# Nanobody mutations against Vng6269c

The target was Vng6269c from Halobacterium.

Target sequence: MTTHAPTAIPERTTEEWTVTQTDDVVQVTITRTVAPRNRVDGFLFDLFDADRDRKLVLDAVGATVWRACDGTNTVADIASRVADEHDAERVAPVEETLGHFLMQLGEKDLLRFEE

Starting nanobody, numbered sequentially rather than by an antibody scheme: QVQLVESGGGLVQAGGSLRLSCAASGLTFSLSEMAWFRRAPGKEREFVAAISLSGGSTYYADSVKGRFTISRDHAKNTVSLQMNSLRPEDTAVYYCAARDKTYLPFSYGKEGYAYWGQGTRVTVSA

Computed backbone of the complex, before any changes:
Amino acid sequence: MTTHAPTAIPERTTEEWTVTQTDDVVQVTITRTVAPRNRVDGFLFDLFDADRDRKLVLDAVGATVWRACDGTNTVADIASRVADEHDAERVAPVEETLGHFLMQLGEKDLLRFEE
Amino acid sequence: QVQLVESGGGLVQAGGSLRLSCAASGLTFSLSEMAWFRRAPGKEREFVAAISLSGGSTYYADSVKGRFTISRDHAKNTVSLQMNSLRPEDTAVYYCAARDKTYLPFSYGKEGYAYWGQGTRVTVSA
Repeated sequence: MTTHAPTAIPERTTEEWTVTQTDDVVQVTITRTVAPRNRVDGFLFDLFDADRDRKLVLDAVGATVWRACDGTNTVADIASRVADEHDAERVAPVEETLGHFLMQLGEKDLLRFEE
Repeated sequence: QVQLVESGGGLVQAGGSLRLSCAASGLTFSLSEMAWFRRAPGKEREFVAAISLSGGSTYYADSVKGRFTISRDHAKNTVSLQMNSLRPEDTAVYYCAARDKTYLPFSYGKEGYAYWGQGTRVTVSA
């Protein structure tokens, strides 16, 4: 429910991602392979389960965060990098917004956290 | 393709309550998040509230925290906004918006939402 502590160290769970740049805008595209499933609770999910690749595109600030999640930076370190690399009005309040963003990536199993 | 239809707008006196609904249809399995935005006369569209369709987490603009509640009805493919303790400043056209699973922005700007409804008007009389 709560975000991770500032001392937590997020690490990407996949190496399947690329950096792209369009008109000086950096994005990250993450490729996910959805595990085969055997549930019966969602008929639309059953119809589309054969698509094993799903893409997730992160904006420029998200790309900064994702690239920093290499298992060597604390959440506090990443917040500082975001504040240094992006305009304050775009990213403030950095700590709260970063916490939410990291939680969303964690909910997607794209990050693991060391405390 | 996803279509979003808002309902529940109307006229209400200050201090009153109103509940908005947003029905989603089409390829709704592609959605990761639904949100409410509003546009007051002469102002820019601003974020009100959002709900994650995978984890159920909710997020609110500071101006509505404690007064508005966003919720989801899984069976009806709908998202609702319960608005309590309404103020004249809440007068606006309220828009439902949705985010595609393929895009995750860092923050809650309108640019991260691919689908939008036509809006429902809420008027709070002084």

Nothing was measured: all structures and outcomes below are computed predictions.

## Phe29→Ile/Ser54→Thr/Ser107→Lys

These mutations left the binder's predicted potency about the same. Its Phe29 had rested against target Phe48 and its Ser54 had grazed target Glu107, and neither replacement held a steady contact. In CDR3, Lys107 hydrogen-bonded to the backbone of target Glu89 and Ala92 and lay against Thr97. Gains and losses may have cancelled, and the starting design remained the current lead.

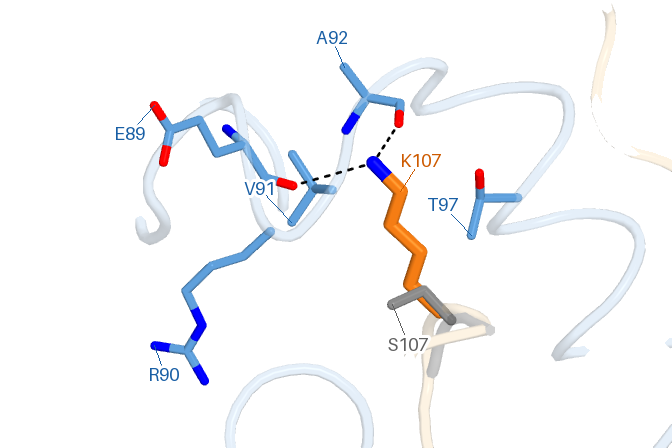
Ser107→Lys, with the old side chain gray, the new one orange, and target residues including Glu89, Ala92 and Thr97 blue. Each close-up shows one of several predicted models, with close polar atoms joined by dashes; the description keeps to bonds found in a majority of the models.

## Lys101→Ala/Phe106→Arg/Ser107→Gly

This CDR3 combination disfavored predicted binding and was dropped. Binder Phe106 had occupied a largely hydrophobic pocket formed by target Val61, Val65, Val91, Thr97, Leu98 and Phe101, whereas the other replaced residues made only glancing contact. The mutant could not be placed reliably. A charged arginine probably suited that pocket poorly, though glycine may also have loosened the loop.

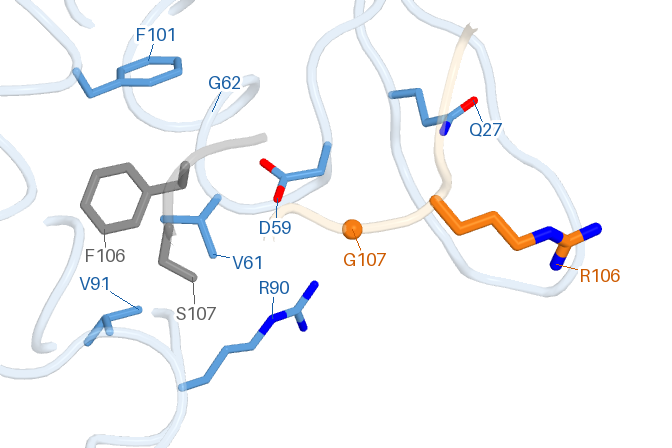
Phe106→Arg/Ser107→Gly, overlaid on the earlier pose, near target Asp59, Val61, Val91 and Phe101.

## Glu33→Asn/Thr102→Asn

In this binder, the pair did not appreciably alter modelled binding, so the current lead stood. Asn102 kept threonine's hydrogen bond to target Val57, a link between backbones that needs no particular side chain. Asn33 gave up a faint contact with target Gln104. Elsewhere, binder Tyr108 lost its hydrogen bond to target His100, and binder Glu111 approached the like-charged target Asp59.

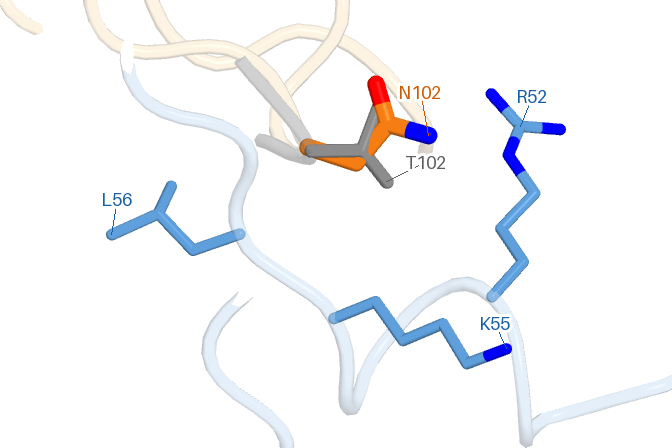
Thr102→Asn beside target Arg52, Lys55 and Leu56.

## Tyr59→Gln/Tyr103→Lys/Phe106→Ile

Set against the current lead, this mutant was inferior in predicted binding and was discarded. It removed the binder's aromatic rings from target His100 (Tyr59), target Val57 (Tyr103) and the hydrophobic pocket (Phe106). No trustworthy arrangement of the complex emerged. Isoleucine may have been too small for the pocket, but the loss could not be assigned to one mutation.

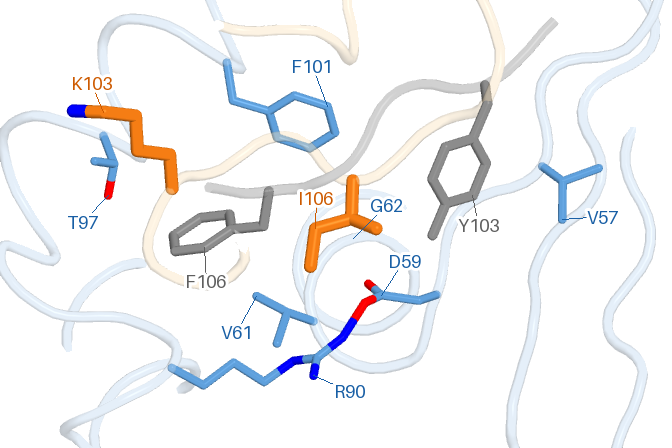
Phe106→Ile/Tyr103→Lys with target Val57, Asp59, Val61 and Phe101.

## Tyr59→Asn/Tyr108→Gln

With the current lead as the baseline, these mutations kept computed affinity about level and were not adopted. Both binder tyrosines had leaned on target His100 and hydrogen-bonded to it, and neither amide made a lasting contact. Either those interactions mattered little, or a new salt bridge between binder Glu111 and target Arg90 compensated.

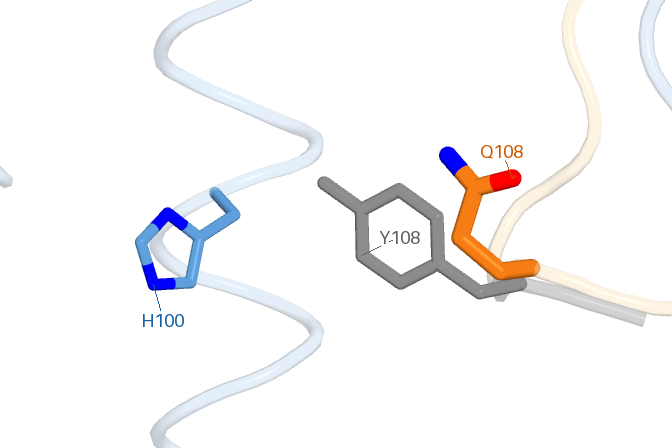
Tyr108→Gln next to target His100.

## Tyr59→Thr/Phe106→Leu

Predicted engagement of the target waned in this mutant, which had no dependable binding geometry and was set aside. Binder Tyr59 had just proved replaceable, at least by asparagine, so Phe106→Leu was the likelier cause. Leucine is hydrophobic but lacks the broad, flat ring that had met target Phe101 and the surrounding valines.

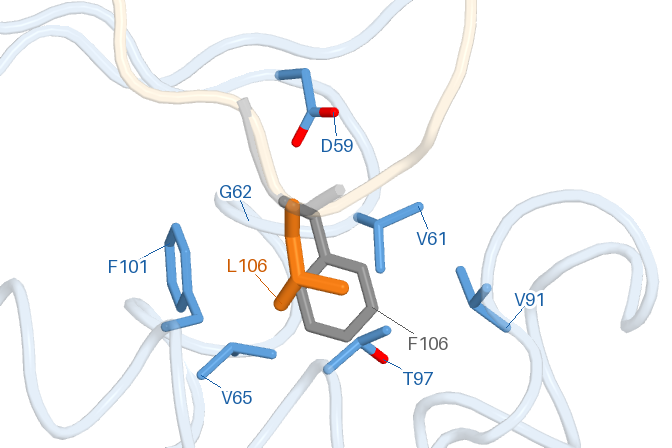
Phe106→Leu among target Val61, Val65, Val91 and Phe101.

## Phe29→Tyr/Thr102→Ile/Tyr108→Asp

These mutations rendered the binder less potent in the prediction and were not kept. The original residues had contacted target Phe48, Val57 and His100, respectively, but the mutant's placement was too uncertain to read new contacts. Each position had tolerated a different substitution earlier, and the contacts did not explain this loss.

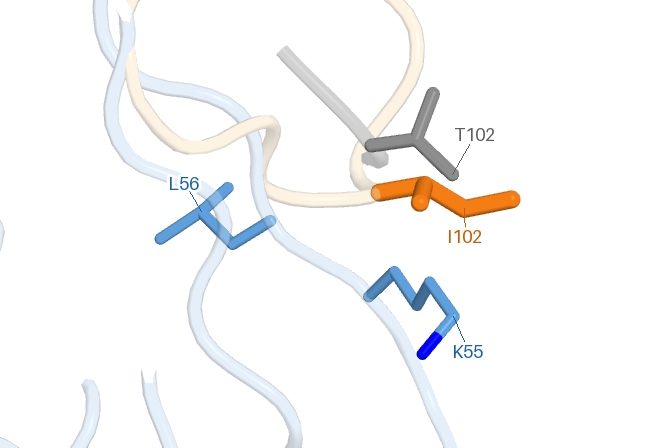
Thr102→Ile, superposed on the earlier pose, beside target Lys55 and Leu56.

## Phe29→Lys/Lys101→Arg/Leu104→Tyr

These mutations in the binding loops disfavored modelled binding, leaving the current lead in place. Binder Leu104 had nestled between target strand residues Leu56 and Leu58 and helix residues Phe101, Gln104 and Leu105, while its backbone paired with target Val57. The mutant found no convincing position. A bulkier, more polar tyrosine plausibly did not fit, although the other mutations may have contributed.

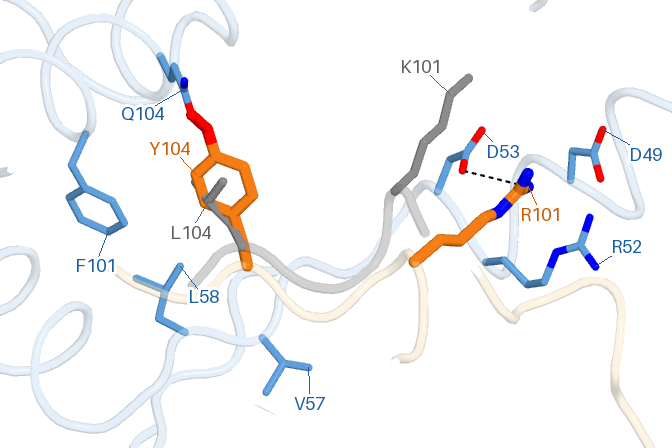
Leu104→Tyr/Lys101→Arg with target Asp53, Val57, Leu58 and Phe101.

## Glu33→Asn/Tyr59→Asn/Thr102→Asn

Together these mutations boosted predicted binding, and the mutant became the current lead. The binder shifted on the target, with Asn102 preserving the backbone bond to target Val57. Asn33 and Asn59 had no stable partners, and the hydrogen bonds from binder positions 59 and 108 to target His100 disappeared.

Glu33→Asn/Thr102→Asn alone had been neutral, so Tyr59→Asn made the difference in this background, though it had brought no gain alongside Tyr108→Gln. Removing the large ring may have let the binder settle differently, but no new contact accounted for the improvement.

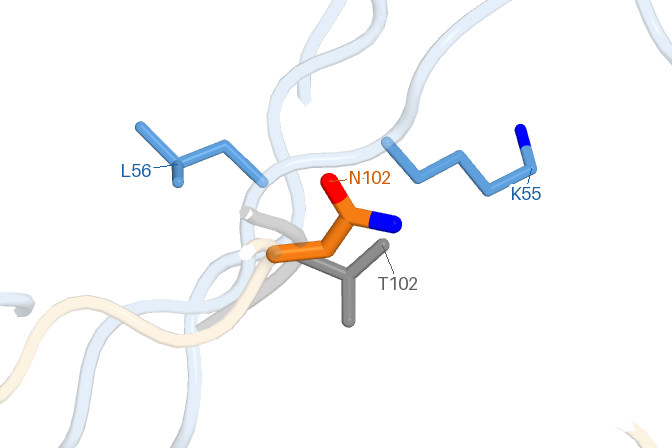
Thr102→Asn near target Lys55 and Leu56.

## Ser57→Ile/Lys110→Pro

Compared with the current lead, this mutant was far superior in predicted binding and replaced it. Ser57 in the binder's CDR2 had made no consistent contact, whereas Ile57 lay against a target helix at Met103, Gln104 and Glu107. A branched hydrocarbon can cover both methionine and the nonpolar stems of polar side chains. Around it, binder Asn33 and Ser54 gained hydrogen bonds to target Gln104 and Glu107, respectively, and binder Asn59 settled against target His100.

Position 110 had no steady contact before or after. Ile57 was therefore the likelier source of the gain, though proline may have helped by stiffening CDR3.

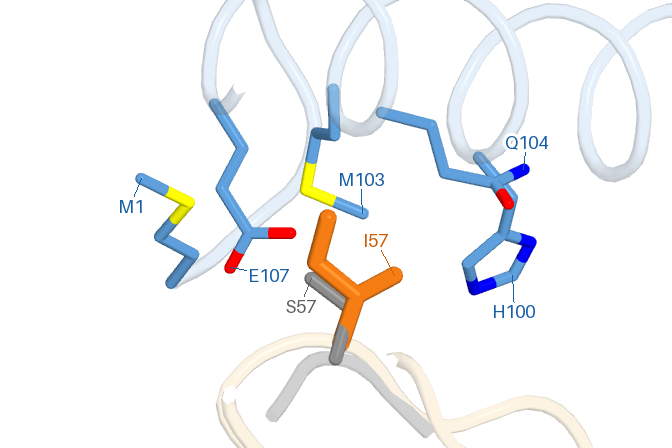
Ser57→Ile, with the earlier binder overlaid on the mutant's pose, beside target His100, Met103, Gln104 and Glu107.

## Thr28→Ile/Arg99→Leu/Ser107→Thr

Relative to the current lead, these mutations raised computed affinity, and all were carried forward. Binder Ser107 had hydrogen-bonded to the backbone of target Arg90. Thr107 instead bonded to target Asp59 through both backbone and side chain and touched target Val61, a setting suited to a hydroxyl paired with a methyl group. Binder Ile57 also reached target His100. Ile28 and Leu99 held no persistent target contacts, but indirect contributions could not be excluded.

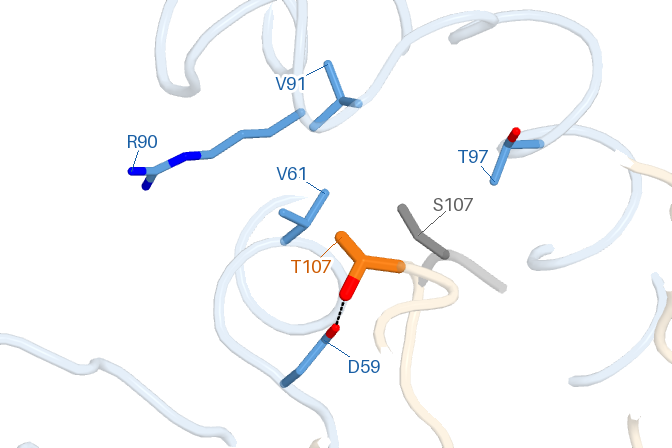
Ser107→Thr with target Asp59, Val61 and Arg90.

## Ile57→Ser/Asn59→Tyr/Thr107→Ser

Modelled engagement of the target waned sharply with these reversions, which were rejected. Binder Ser57 offered a hydrogen bond to target Glu107 in place of isoleucine's broad contact with the helix. Tyr59 lay against target His100 and Gln104 without asparagine's hydrogen bond, and Ser107 let go of target Asp59 and Val61. Binder Ser54 and Pro105 also lost contacts. The result supported the value of the replaced residues as a group.

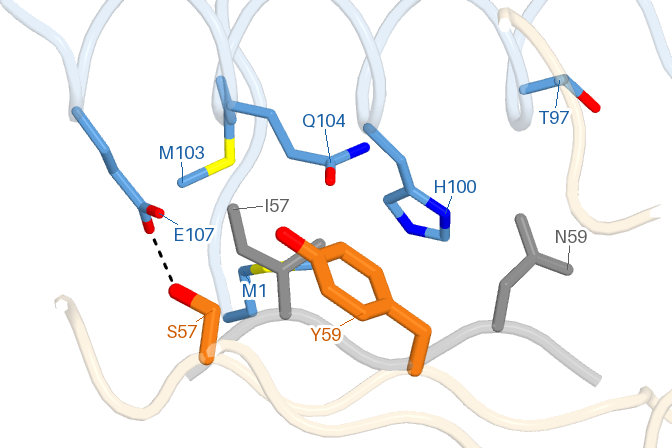
Ile57→Ser/Asn59→Tyr along target His100, Met103, Gln104 and Glu107.

## Ser54→Arg/Asn102→Met/Tyr103→Val

This combination was predicted to render the binder much less potent and was dropped. Arg54 still reached target Glu107, and Met102 kept the backbone bond to target Val57 while trading contact with Lys55 for Arg52. Val103, however, only brushed the target strand where tyrosine had covered Val57. The binder shifted, losing the Ile57 contact with target His100 and both the Pro105 contact and the Thr107 backbone bond with target Asp59. This wider disruption probably outweighed the new contacts.

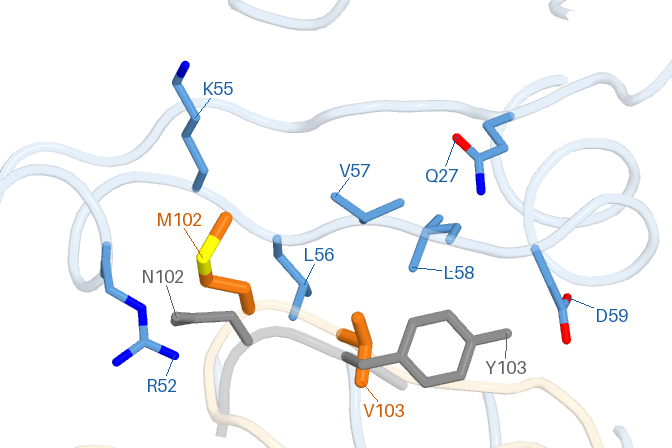
Asn102→Met/Tyr103→Val beside target Arg52, Lys55, Leu56 and Val57.

## Ser52→Thr/Thr58→Glu

These CDR2 mutations had a roughly neutral influence on predicted binding, and the current lead was retained. Binder Thr52 sat more firmly against target Gln104 than serine had. Glu58 lost threonine's backbone hydrogen bond to target His100, and binder Ser54 lost its bond to target Glu107. Closer packing may have offset the lost bonds.

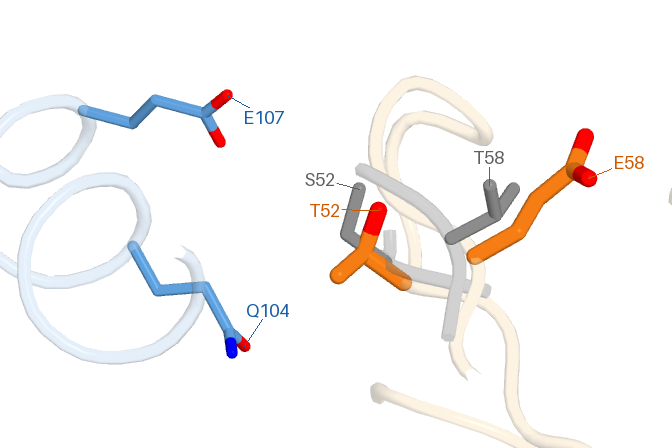
Ser52→Thr/Thr58→Glu near target Gln104 and Glu107.

## Ile57→Tyr/Leu104→Ile

In this binder, the pair greatly reduced computed binding and was not adopted. Tyr57 touched only target His100, leaving Met103, Gln104 and Glu107, and the hydrogen bonds from binder Asn33, Ser54 and Asn59 to that helix vanished. Ile104 retained its backbone pairing but exchanged target Gln104 and Leu105 for Lys108. Both sites appeared sensitive to side-chain shape, although their effects were not separated.

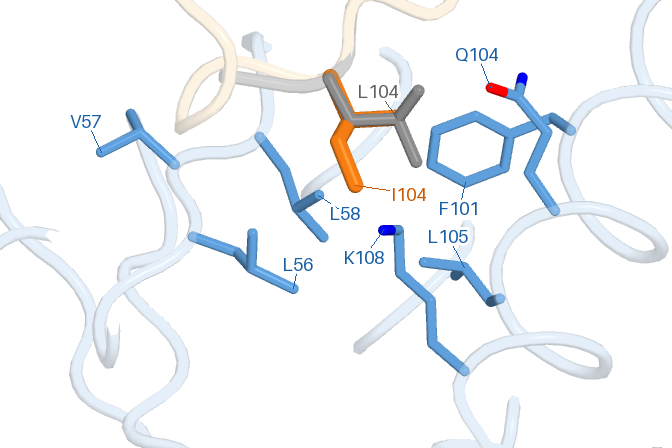
Leu104→Ile among target Leu56, Leu58, Phe101, Leu105 and Lys108.

## Ile57→Gln/Pro105→Ile/Phe106→Gly

Against the current lead, this mutant's predicted binding was far inferior, and it was discarded. No reliable complex was obtained. Glycine at binder position 106 left no side chain for the hydrophobic pocket, a likely major cost. The mutant also put a polar group where Ile57 had covered the target helix and removed the rigid proline beside target Asp59.

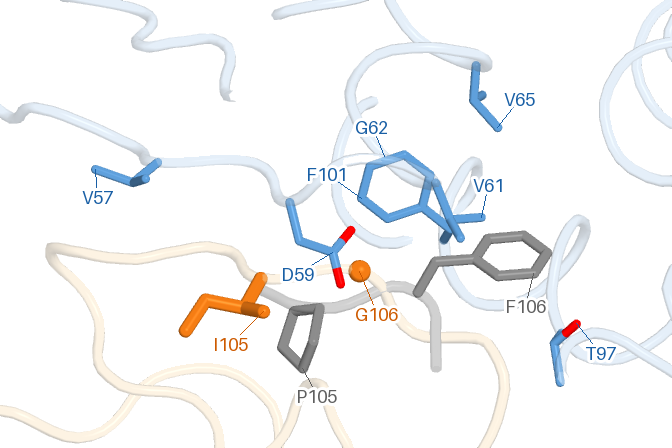
Phe106→Gly/Pro105→Ile with target Asp59, Val61, Val65 and Phe101.

## Asn33→His/Leu104→Ile/Pro105→Ile

These mutations lowered expected affinity far below that of the current lead and were not kept. The replaced binder residues had supplied a hydrogen bond to target Gln104, packing between strand and helix, and contact with target Asp59. The mutant's own contacts could not be established. Adjacent β-branched isoleucines may have distorted CDR3. Both mutants carrying Leu104→Ile fared much worse, but it was never tested alone.

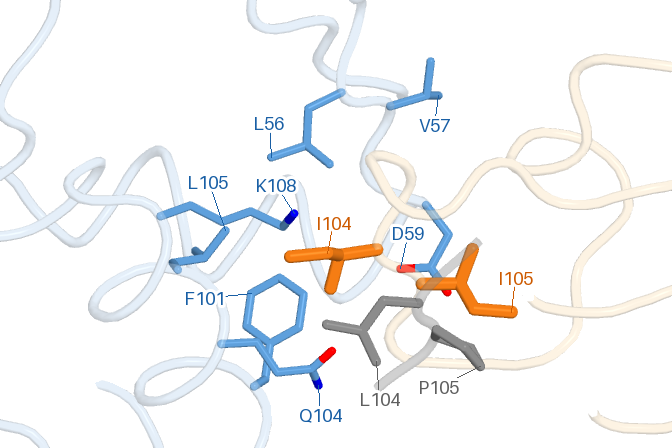
Leu104→Ile/Pro105→Ile near target Leu56, Val57, Asp59 and Phe101.

## The resulting design

The best design overall carried Thr28→Ile/Glu33→Asn/Ser57→Ile/Tyr59→Asn/Arg99→Leu/Thr102→Asn/Ser107→Thr/Lys110→Pro. Its predicted binding was far better than the starting nanobody's, and its interface was modelled with confidence.

Final sequence: QVQLVESGGGLVQAGGSLRLSCAASGLIFSLSNMAWFRRAPGKEREFVAAISLSGGITNYADSVKGRFTISRDHAKNTVSLQMNSLRPEDTAVYYCAALDKNYLPFTYGPEGYAYWGQGTRVTVSA

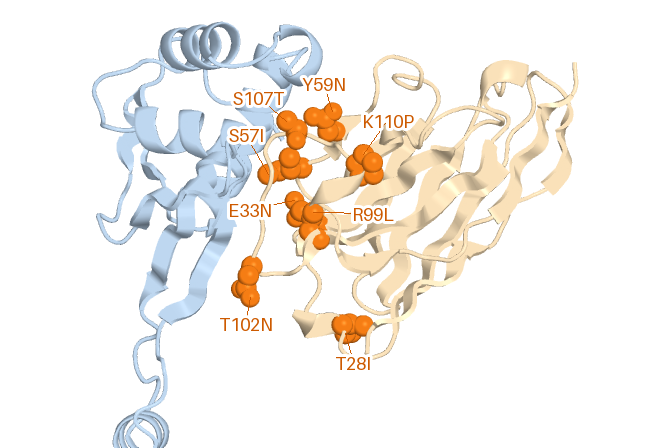
The whole final complex, with the target pale blue, the binder pale orange, and side chains that differ from the start as orange spheres.

## What the predictions favored

The predictions favored a hydrophobic CDR3 anchor, with binder Leu104 between the target's strand and helix and Phe106 in the valine-rich pocket. The backbones of binder residues 102 and 104 paired with target Val57, which binder Tyr103 also covered. Binder Pro105 and Thr107 met target Asp59, with threonine offering both hydrogen bonding and nonpolar contact.

Along the target helix from His100 to Glu107, the preferred arrangement was an aliphatic Ile57 surrounded by the binder's small polar Asn33, Ser54 and Asn59. Binder Thr58 added an apparently dispensable backbone bond, and framework Lys65 formed a salt bridge with target Glu96.

The predictions disfavored combinations that put a nonaromatic residue at binder position 106, tyrosine or isoleucine at 104, lysine or valine at 103, or isoleucine at 105, or that replaced Ile57 with serine, glutamine or tyrosine. Because mutations came in groups, these preferences were inferences, but they suggested that hydrophobic side chains also had to match the shape of their sites.